# Fitting a helical minibinder to XisI

A phenylalanine on a target helix sits at the heart of this site, with binder side chains gathered around it. It belongs to the XisI protein of an Armatimonadota bacterium, and facing it we have an 81-residue minibinder. Every structure and outcome here is a model's prediction, and none comes from an experiment.

The target sequence: MRLRLQILERVLCECARFYADPQKYQTVTVFDREGGHYLLLEQGWDGFKRIRRTWVHVDLLEDKFWIQQDETQDGIAVELMAAGVPKERIVLAFQHPSRRQYGEFAAA

The starting binder: PSIAEMSEMVRDAGEARYHKLSKDDQSRVRKRYREYEALVREGNLEEVPRLLEGMTPEAATALTLLMIAAALERLAEALAQ

A model of the two together, with the target as the first chain:
């Protein structure tokens, strides 16, 4: 019996499908449900340069989505809102806390 | 093949076509796919054909395959319940 994926896991799997070019890079998903850590990793080569980096990192903490890193063109916050997540449940964690109060997302 | 396996095969084909598109067409496909997801949640399936308007044939094909794969996945989930 398959369990339903969380909304965050579905969003990240869709992002991996759209942003990972399988001819250049391999995308690996790491879903730590117990700790609430969700990552998309990118591995590969750009010419002779080794690429090995986290390009999306979202924490699910205290009923909110903390976007720690987001290198998608359209933005993970946009994807989460399109999937039905209210903006009050989204934190742009890559911004310094003092600067979050000027945006439309949660400060904490 | 099972419905779930057919969904995976169609998704692979759609993704392969999507990745060959220009960056502009890729961005349009992503935007239209998000609109498709919203229409499905709202039950407004009669509007789905409009999502193909104004697209190049290559982009429309990629989007169509991705939408079909999603529909097959939903069907497979429904049958498993």
């Amino acid at each position: 019996m398959r369990l339903r994926l969380q909304i965050l896991e579905r969003v990240l799997c869709e992002c991996a499908r759209f942003y990972a070019d399988p001819q250049k890079y391999q995308t690996v998903t790491v879903f730590d449900r117990e700790g609430g850590h969700y990552l998309l990793l990118e591995q590969g080569w750009d010419g002779f340069k080794r690429i090995r980096r986290t390009w999306v990192h979202v924490d699910l903490l205290e009923d909110k989505f903390w976007i720690q890193q987001d290198e998608t063109q359209d933005g993970i916050a946009v994807e989460l809102m399109a999937a039905g997540v209210p903006k009050e449940r989204i934190v742009l964690a890559f911004q310094h806390p003092s600067r979050r109060q000027y945006g439309e997302f949660a400060a904490a | 093949p099972s419905i779930a396996e057919m969904s995976e095969m169609v998704r692979d084909a759609g993704e392969a076509r999507y990745h060959k598109l220009s960056k502009d067409d890729q961005s349009r496909v992503r935007k239209r796919y998000r609109e498709y997801e919203a229409l499905v949640r709202e039950g407004n399936l009669e509007e789905v054909p409009r999502l193909l308007e104004g697209m190049t044939p290559e982009a429309a094909t990629a989007l169509t395959l991705l939408m079909i794969a999603a529909a097959l996945e939903r069907l497979a989930e429904a049958l498993a319940q």

Our phenylalanine is target Phe18, and the binder meets it with Tyr18 from helix 1, Arg30 and Tyr33 from helix 2, and Leu66 from helix 4. Beside it lies target Arg17. The target also offers the acidic Glu14, Asp74 and Glu79, and the nonpolar Val78 and Ala82. We compare each candidate with its parent, the best design so far.

## 1. R34Q

We begin on helix 2, where binder Arg34 forms salt bridges with target Asp74 and Glu79 and lies against Val78 and Ala82. With R34Q, the candidate ranks worse. It has no reliable placement on the target, plausibly because neutral glutamine cannot replace those charge pairs.

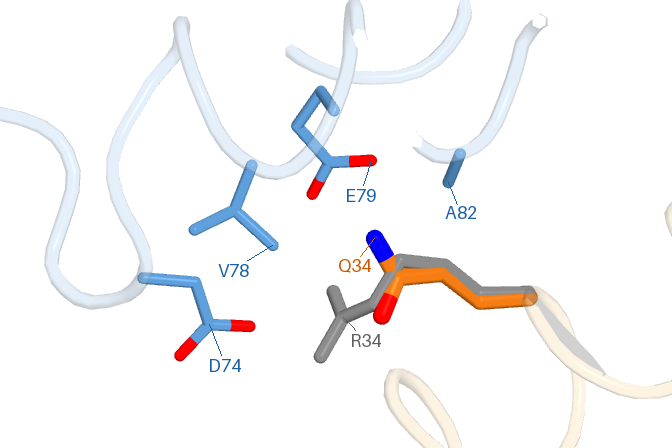
R34Q laid onto the parent's pose, with the old side chain gray, the new one orange, and target Asp74, Val78, Glu79 and Ala82 blue. Only one of the repeated predictions is pictured each time, with dashes for its possible hydrogen bonds; the text follows the consensus of the predictions, so the two can differ.

## 2. R11Q

Binder Arg11, on helix 1, rests against target Arg17 despite their shared positive charge. R11Q neutralizes it, and computed binding goes down. The pose becomes uncertain, so removing the repulsion apparently does not make up for losing arginine's packing.

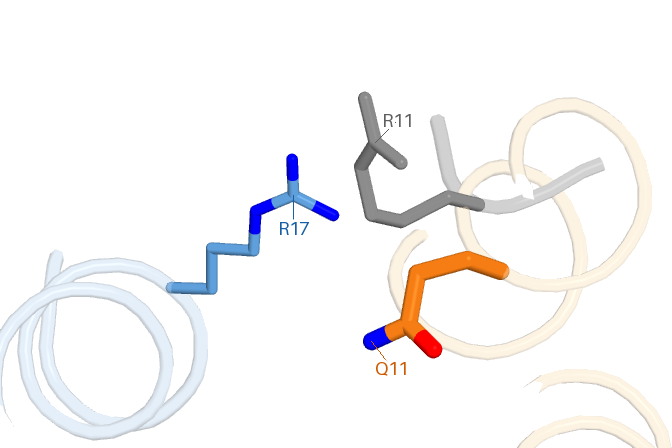
R11Q beside target Arg17.

## 3. E15P, R34K, R41K

E15P replaces a helix 1 glutamate paired with target Arg17. R34K changes the arginine bridging target Asp74 and Glu79, and R41K the helix 2 arginine hydrogen-bonded to target Ala82's backbone. The modelled interface deteriorates, leaving no dependable pose. Proline may disrupt the helix, but we cannot separate the edits.

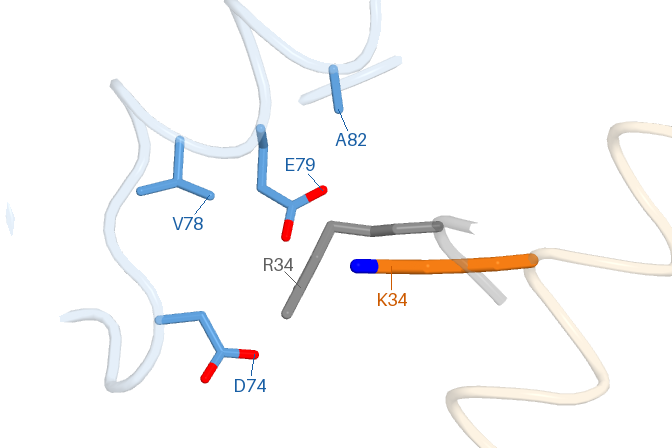
R34K with target Asp74, Val78, Glu79 and Ala82.

## 4. R11K, R34E, E37R

R11K alters the neighbour of target Arg17. On helix 2, R34E reverses the charge facing target Asp74 and Glu79, and E37R the charge near target Glu14. This combination ranks worse and cannot be placed with confidence. One suspect is binder Glu34, an acid directed at acids.

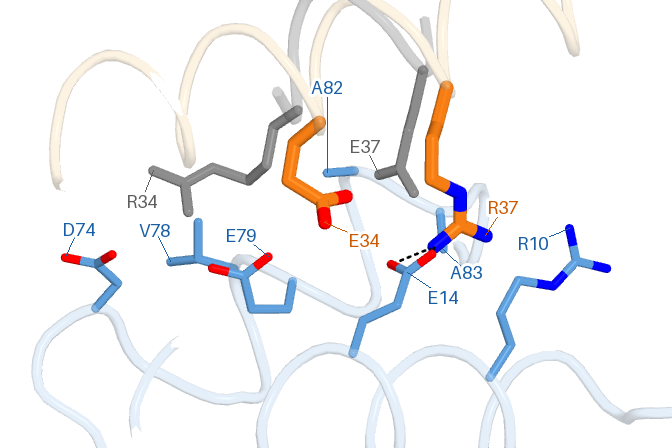
R34E and E37R with target Arg10, Glu14, Asp74, Val78, Glu79, Ala82 and Ala83.

## 5. R41Y

R41Y puts a ring where binder Arg41 hydrogen-bonds to the backbone of target Ala82. Computed binding drops, and no clear pose emerges. The stiffer tyrosine may be unable to reach the backbone as arginine does.

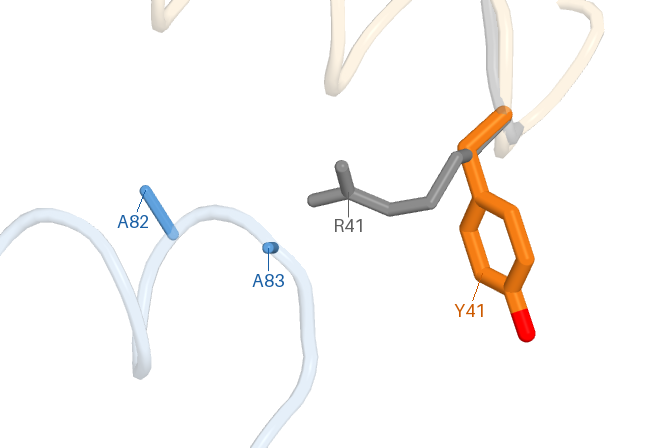
R41Y laid onto the parent's pose, with target Ala82 and Ala83.

## 6. E15Q, H19L, R34M

E15Q neutralizes the partner of target Arg17, and R34M that of target Asp74 and Glu79. H19L replaces a helix 1 histidine that hydrogen-bonds to the target backbone at Arg17 and Ala20 and touches Pro22. The result ranks worse, with its placement unresolved. Losing so much polar chemistry together is a likely cause.

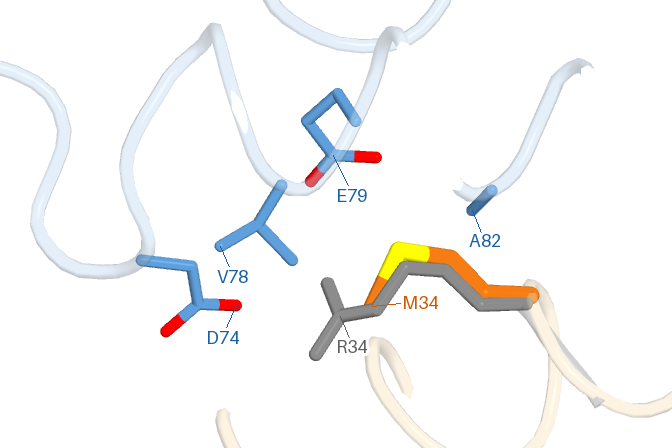
R34M laid onto the parent's pose, with target Asp74, Val78, Glu79 and Ala82.

## 7. A38V

Binder Ala38, on helix 2, makes no lasting contact with the target. A38V enlarges it, and the modelled interface improves greatly. Val38 settles against target Ala82, so its extra methyl groups probably fill a small nonpolar gap. This candidate becomes the parent.

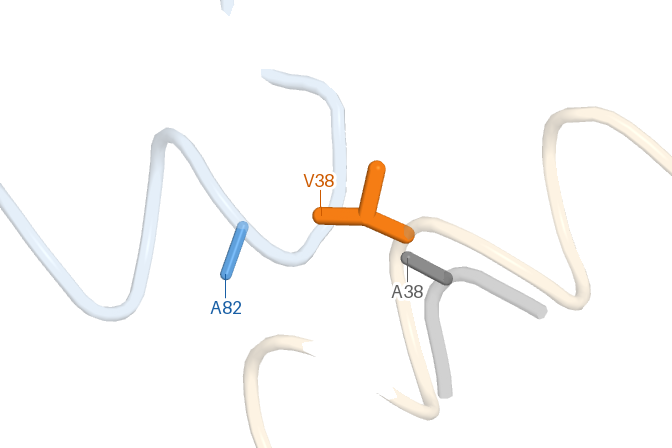
A38V beside target Ala82.

## 8. E37L, R41Q, E77A

E37L removes an acid close to target Glu14 and Glu79. R41Q shortens the arginine reaching target Ala82 and Gly84, and E77A trims a helix 4 glutamate that grazes target Arg4. Computed binding is about unchanged, so we keep the parent.

Binder Leu37 and Gln41 only brush the target around Ala82, and Ala77 has no regular partner. Elsewhere, binder His19, Tyr33 and Glu73 gain contacts with target Phe18, Glu14 and Arg10, respectively. Gains and losses may cancel.

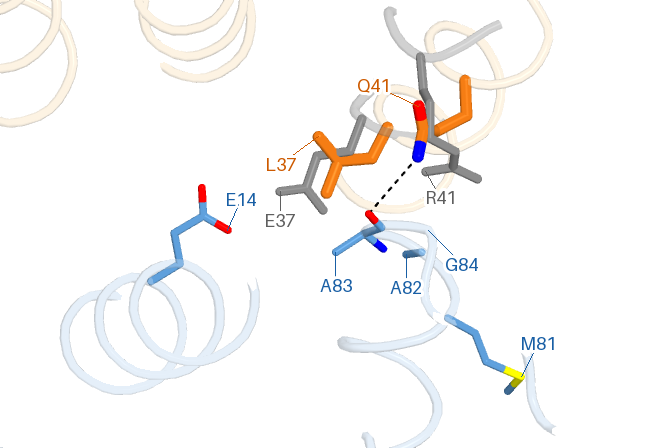
R41Q and E37L with target Glu14, Met81, Ala82, Ala83 and Gly84.

## 9. R11E, Y18F

R11E reverses the charge beside target Arg17. Y18F takes the hydroxyl from binder Tyr18, which lies against target Phe18 and hydrogen-bonds to its backbone. The pair ranks far worse. Without a trustworthy pose, we have no contacts to explain why, and neither edit can be blamed alone.

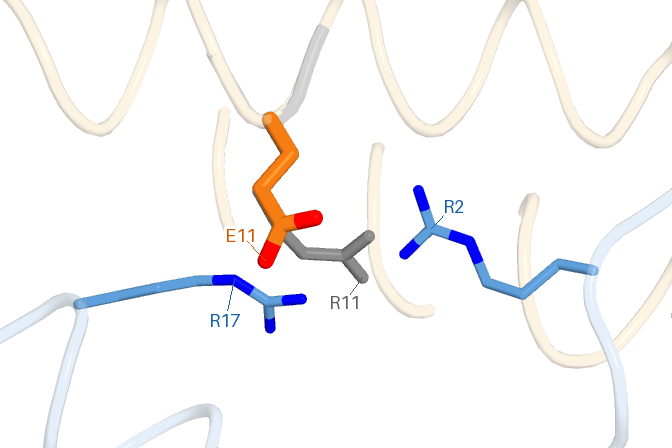
R11E laid onto the parent's pose, with target Arg2 and Arg17.

## 10. E8A, R11I, R30Y

On helix 1, E8A removes a salt bridge to target Arg2, and R11I changes the residue against target Arg17. R30Y replaces an arginine that touches target Phe18 and Tyr19, hydrogen-bonds to the latter and pairs with Asp74. Computed binding falls sharply, and the pose is in doubt. Tyrosine seems unlikely to do all of Arg30's jobs, though the other edits may contribute.

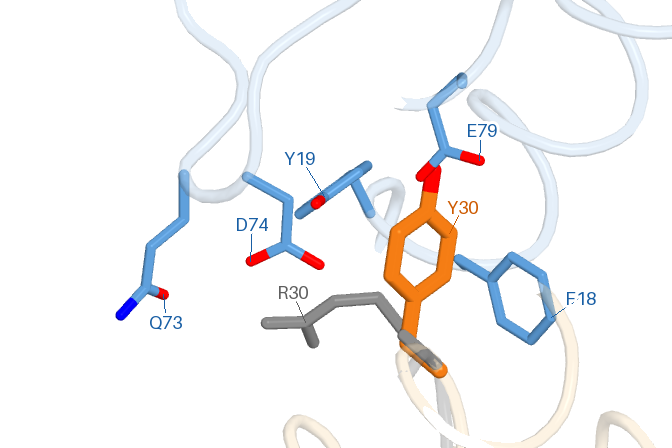
R30Y laid onto the parent's pose, with target Phe18, Tyr19, Gln73, Asp74 and Glu79.

## 11. Y18F, E37K

Y18F again removes the hydroxyl bonded to target Phe18's backbone, while E37K replaces the acid near target Glu14 and Glu79. The candidate ranks far better, and both edits join the parent.

Binder Lys37 forms salt bridges with those glutamates. Binder Phe18 stays against target Phe18, and binder His19 gains packing with target Phe18 and Ala20. Turning repulsion into attraction is a plausible explanation, although E37K is never tested alone.

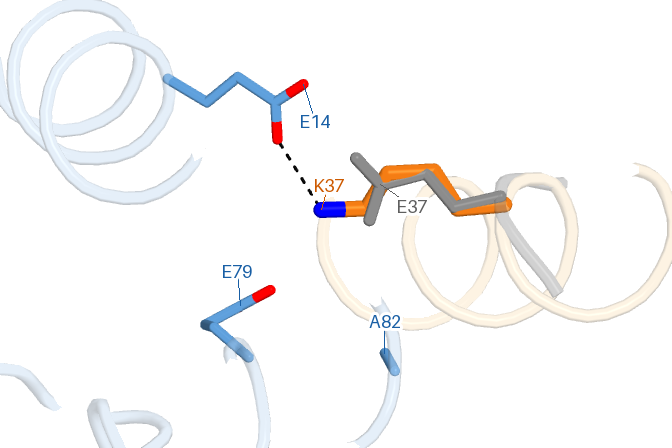
E37K with target Glu14, Glu79 and Ala82.

## 12. E73Q

In this parent, binder Glu73 on helix 4 has no consistent target partner. E73Q leaves the ranking about level, and the parent stays. Glutamine finds no partner either, which probably explains the indifference.

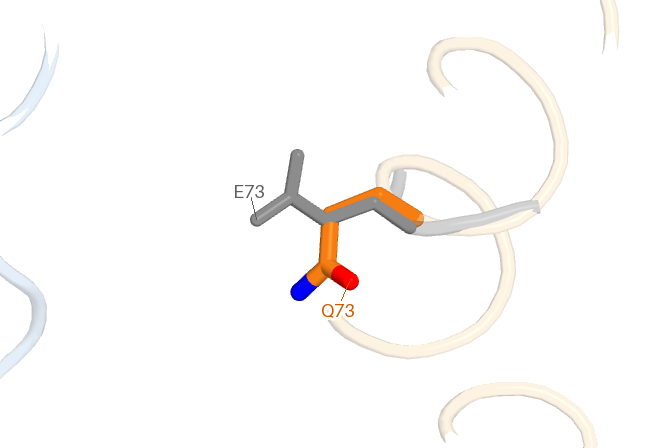
E73Q, with no target residue near enough to draw.

## 13. F18W

F18W enlarges the binder ring that rests on target Phe18. The modelled interface deteriorates markedly. Tryptophan still meets that residue, but binder His19 no longer does, suggesting that the bigger ring crowds its neighbour away.

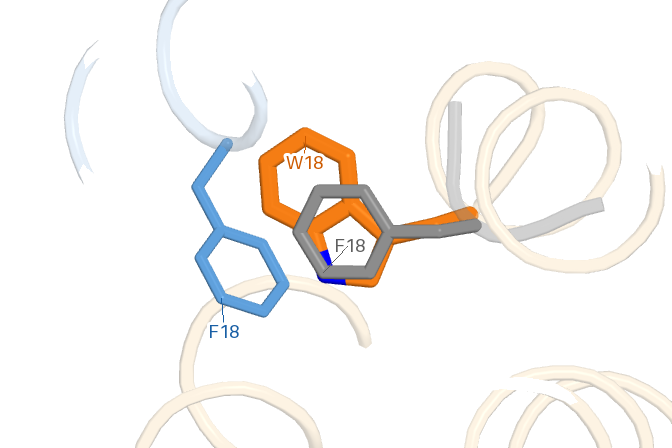
F18W beside target Phe18.

## 14. R11E, E15D, A16R

Along helix 1, R11E reverses the positive charge against target Arg17, E15D shortens the acid paired with it, and A16R replaces an alanine with no stable target contact. Computed binding goes up, and all three edits carry forward.

Binder Glu11 now pairs with target Arg2 and Arg17, while Asp15 keeps the bridge to Arg17. Binder Arg16 finds no partner, and His19 gains a hydrogen bond to target Ala20's backbone. Better charge matching probably helps, yet R11E also appears in the much worse candidate 9, so its company seems to matter.

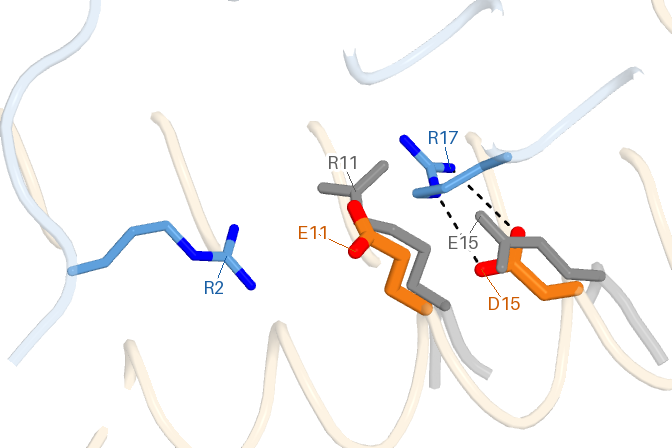
R11E and E15D with target Arg2 and Arg17.

## 15. E11Y, E77N

E11Y replaces the acid bridging target Arg2 and Arg17, and E77N the helix 4 acid now paired with target Arg10. This candidate ranks far worse and has no convincing placement. Giving up charge pairs on both helices is the likely cost.

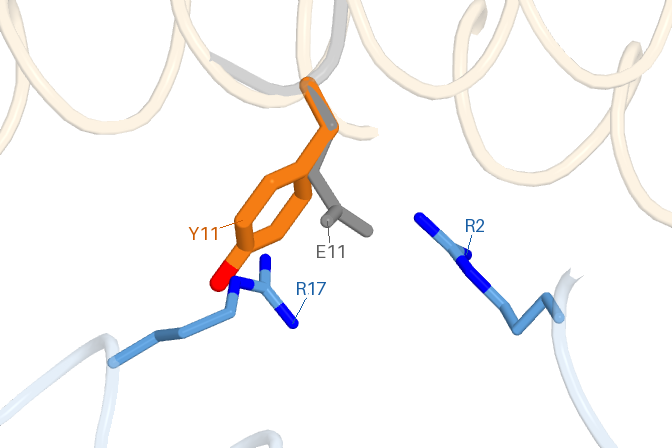
E11Y laid onto the parent's pose, with target Arg2 and Arg17.

## 16. F18K

F18K trades the binder ring on target Phe18 for a flexible, charged chain. Computed binding goes down steeply. Lysine still touches target Phe18 and hydrogen-bonds to Arg17's backbone, but binder His19 loses its hold on target Phe18 and Ala20. As with tryptophan, the damage may run through the neighbour.

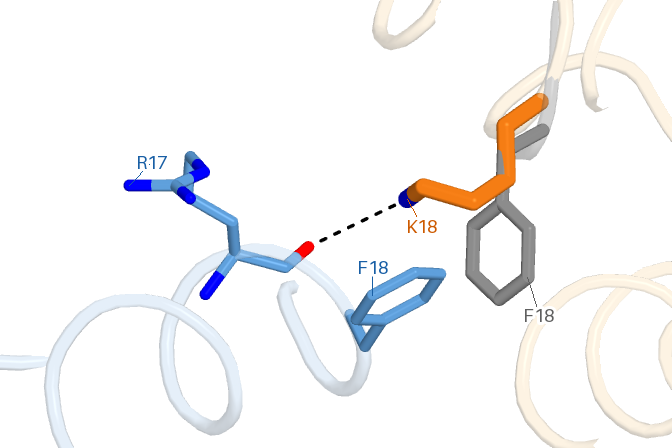
F18K with target Arg17 and Phe18.

## What this target wants

The best design is candidate 14, which carries R11E, E15D, A16R, Y18F, E37K and A38V. It ranks far better than the start, and its interface is predicted with confidence.

Its sequence: PSIAEMSEMVEDAGDRRFHKLSKDDQSRVRKRYREYKVLVREGNLEEVPRLLEGMTPEAATALTLLMIAAALERLAEALAQ

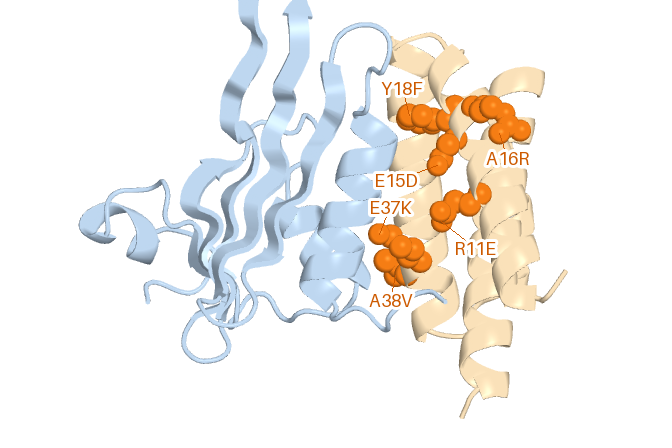
The final complex, with the target pale blue, the binder pale orange, and side chains that differ from the start as orange spheres.

Around target Phe18, the predictions favor a close cluster of binder Phe18, His19, Arg30, Tyr33 and Leu66, although the last two are never edited. Binder position 18 appears to need a ring of modest size that leaves His19 in place.

On helix 2, they favor positive side chains facing target Glu14, Asp74 and Glu79, supplied by binder Arg30, Arg34 and Lys37. At target Ala82, they favor a small branched hydrophobe, Val38, the clearest gain from a single edit, with Arg41 reaching the backbone. Opposite target Arg2, Arg10 and Arg17, the preferred design presents acids at binder positions 11, 15 and 77. Its Glu73 also pairs with target Arg2, but proves dispensable in an earlier parent.

The predictions argue against tryptophan or lysine at binder position 18, tyrosine at 41, merely neutralizing position 11, and giving up the arginine at 34.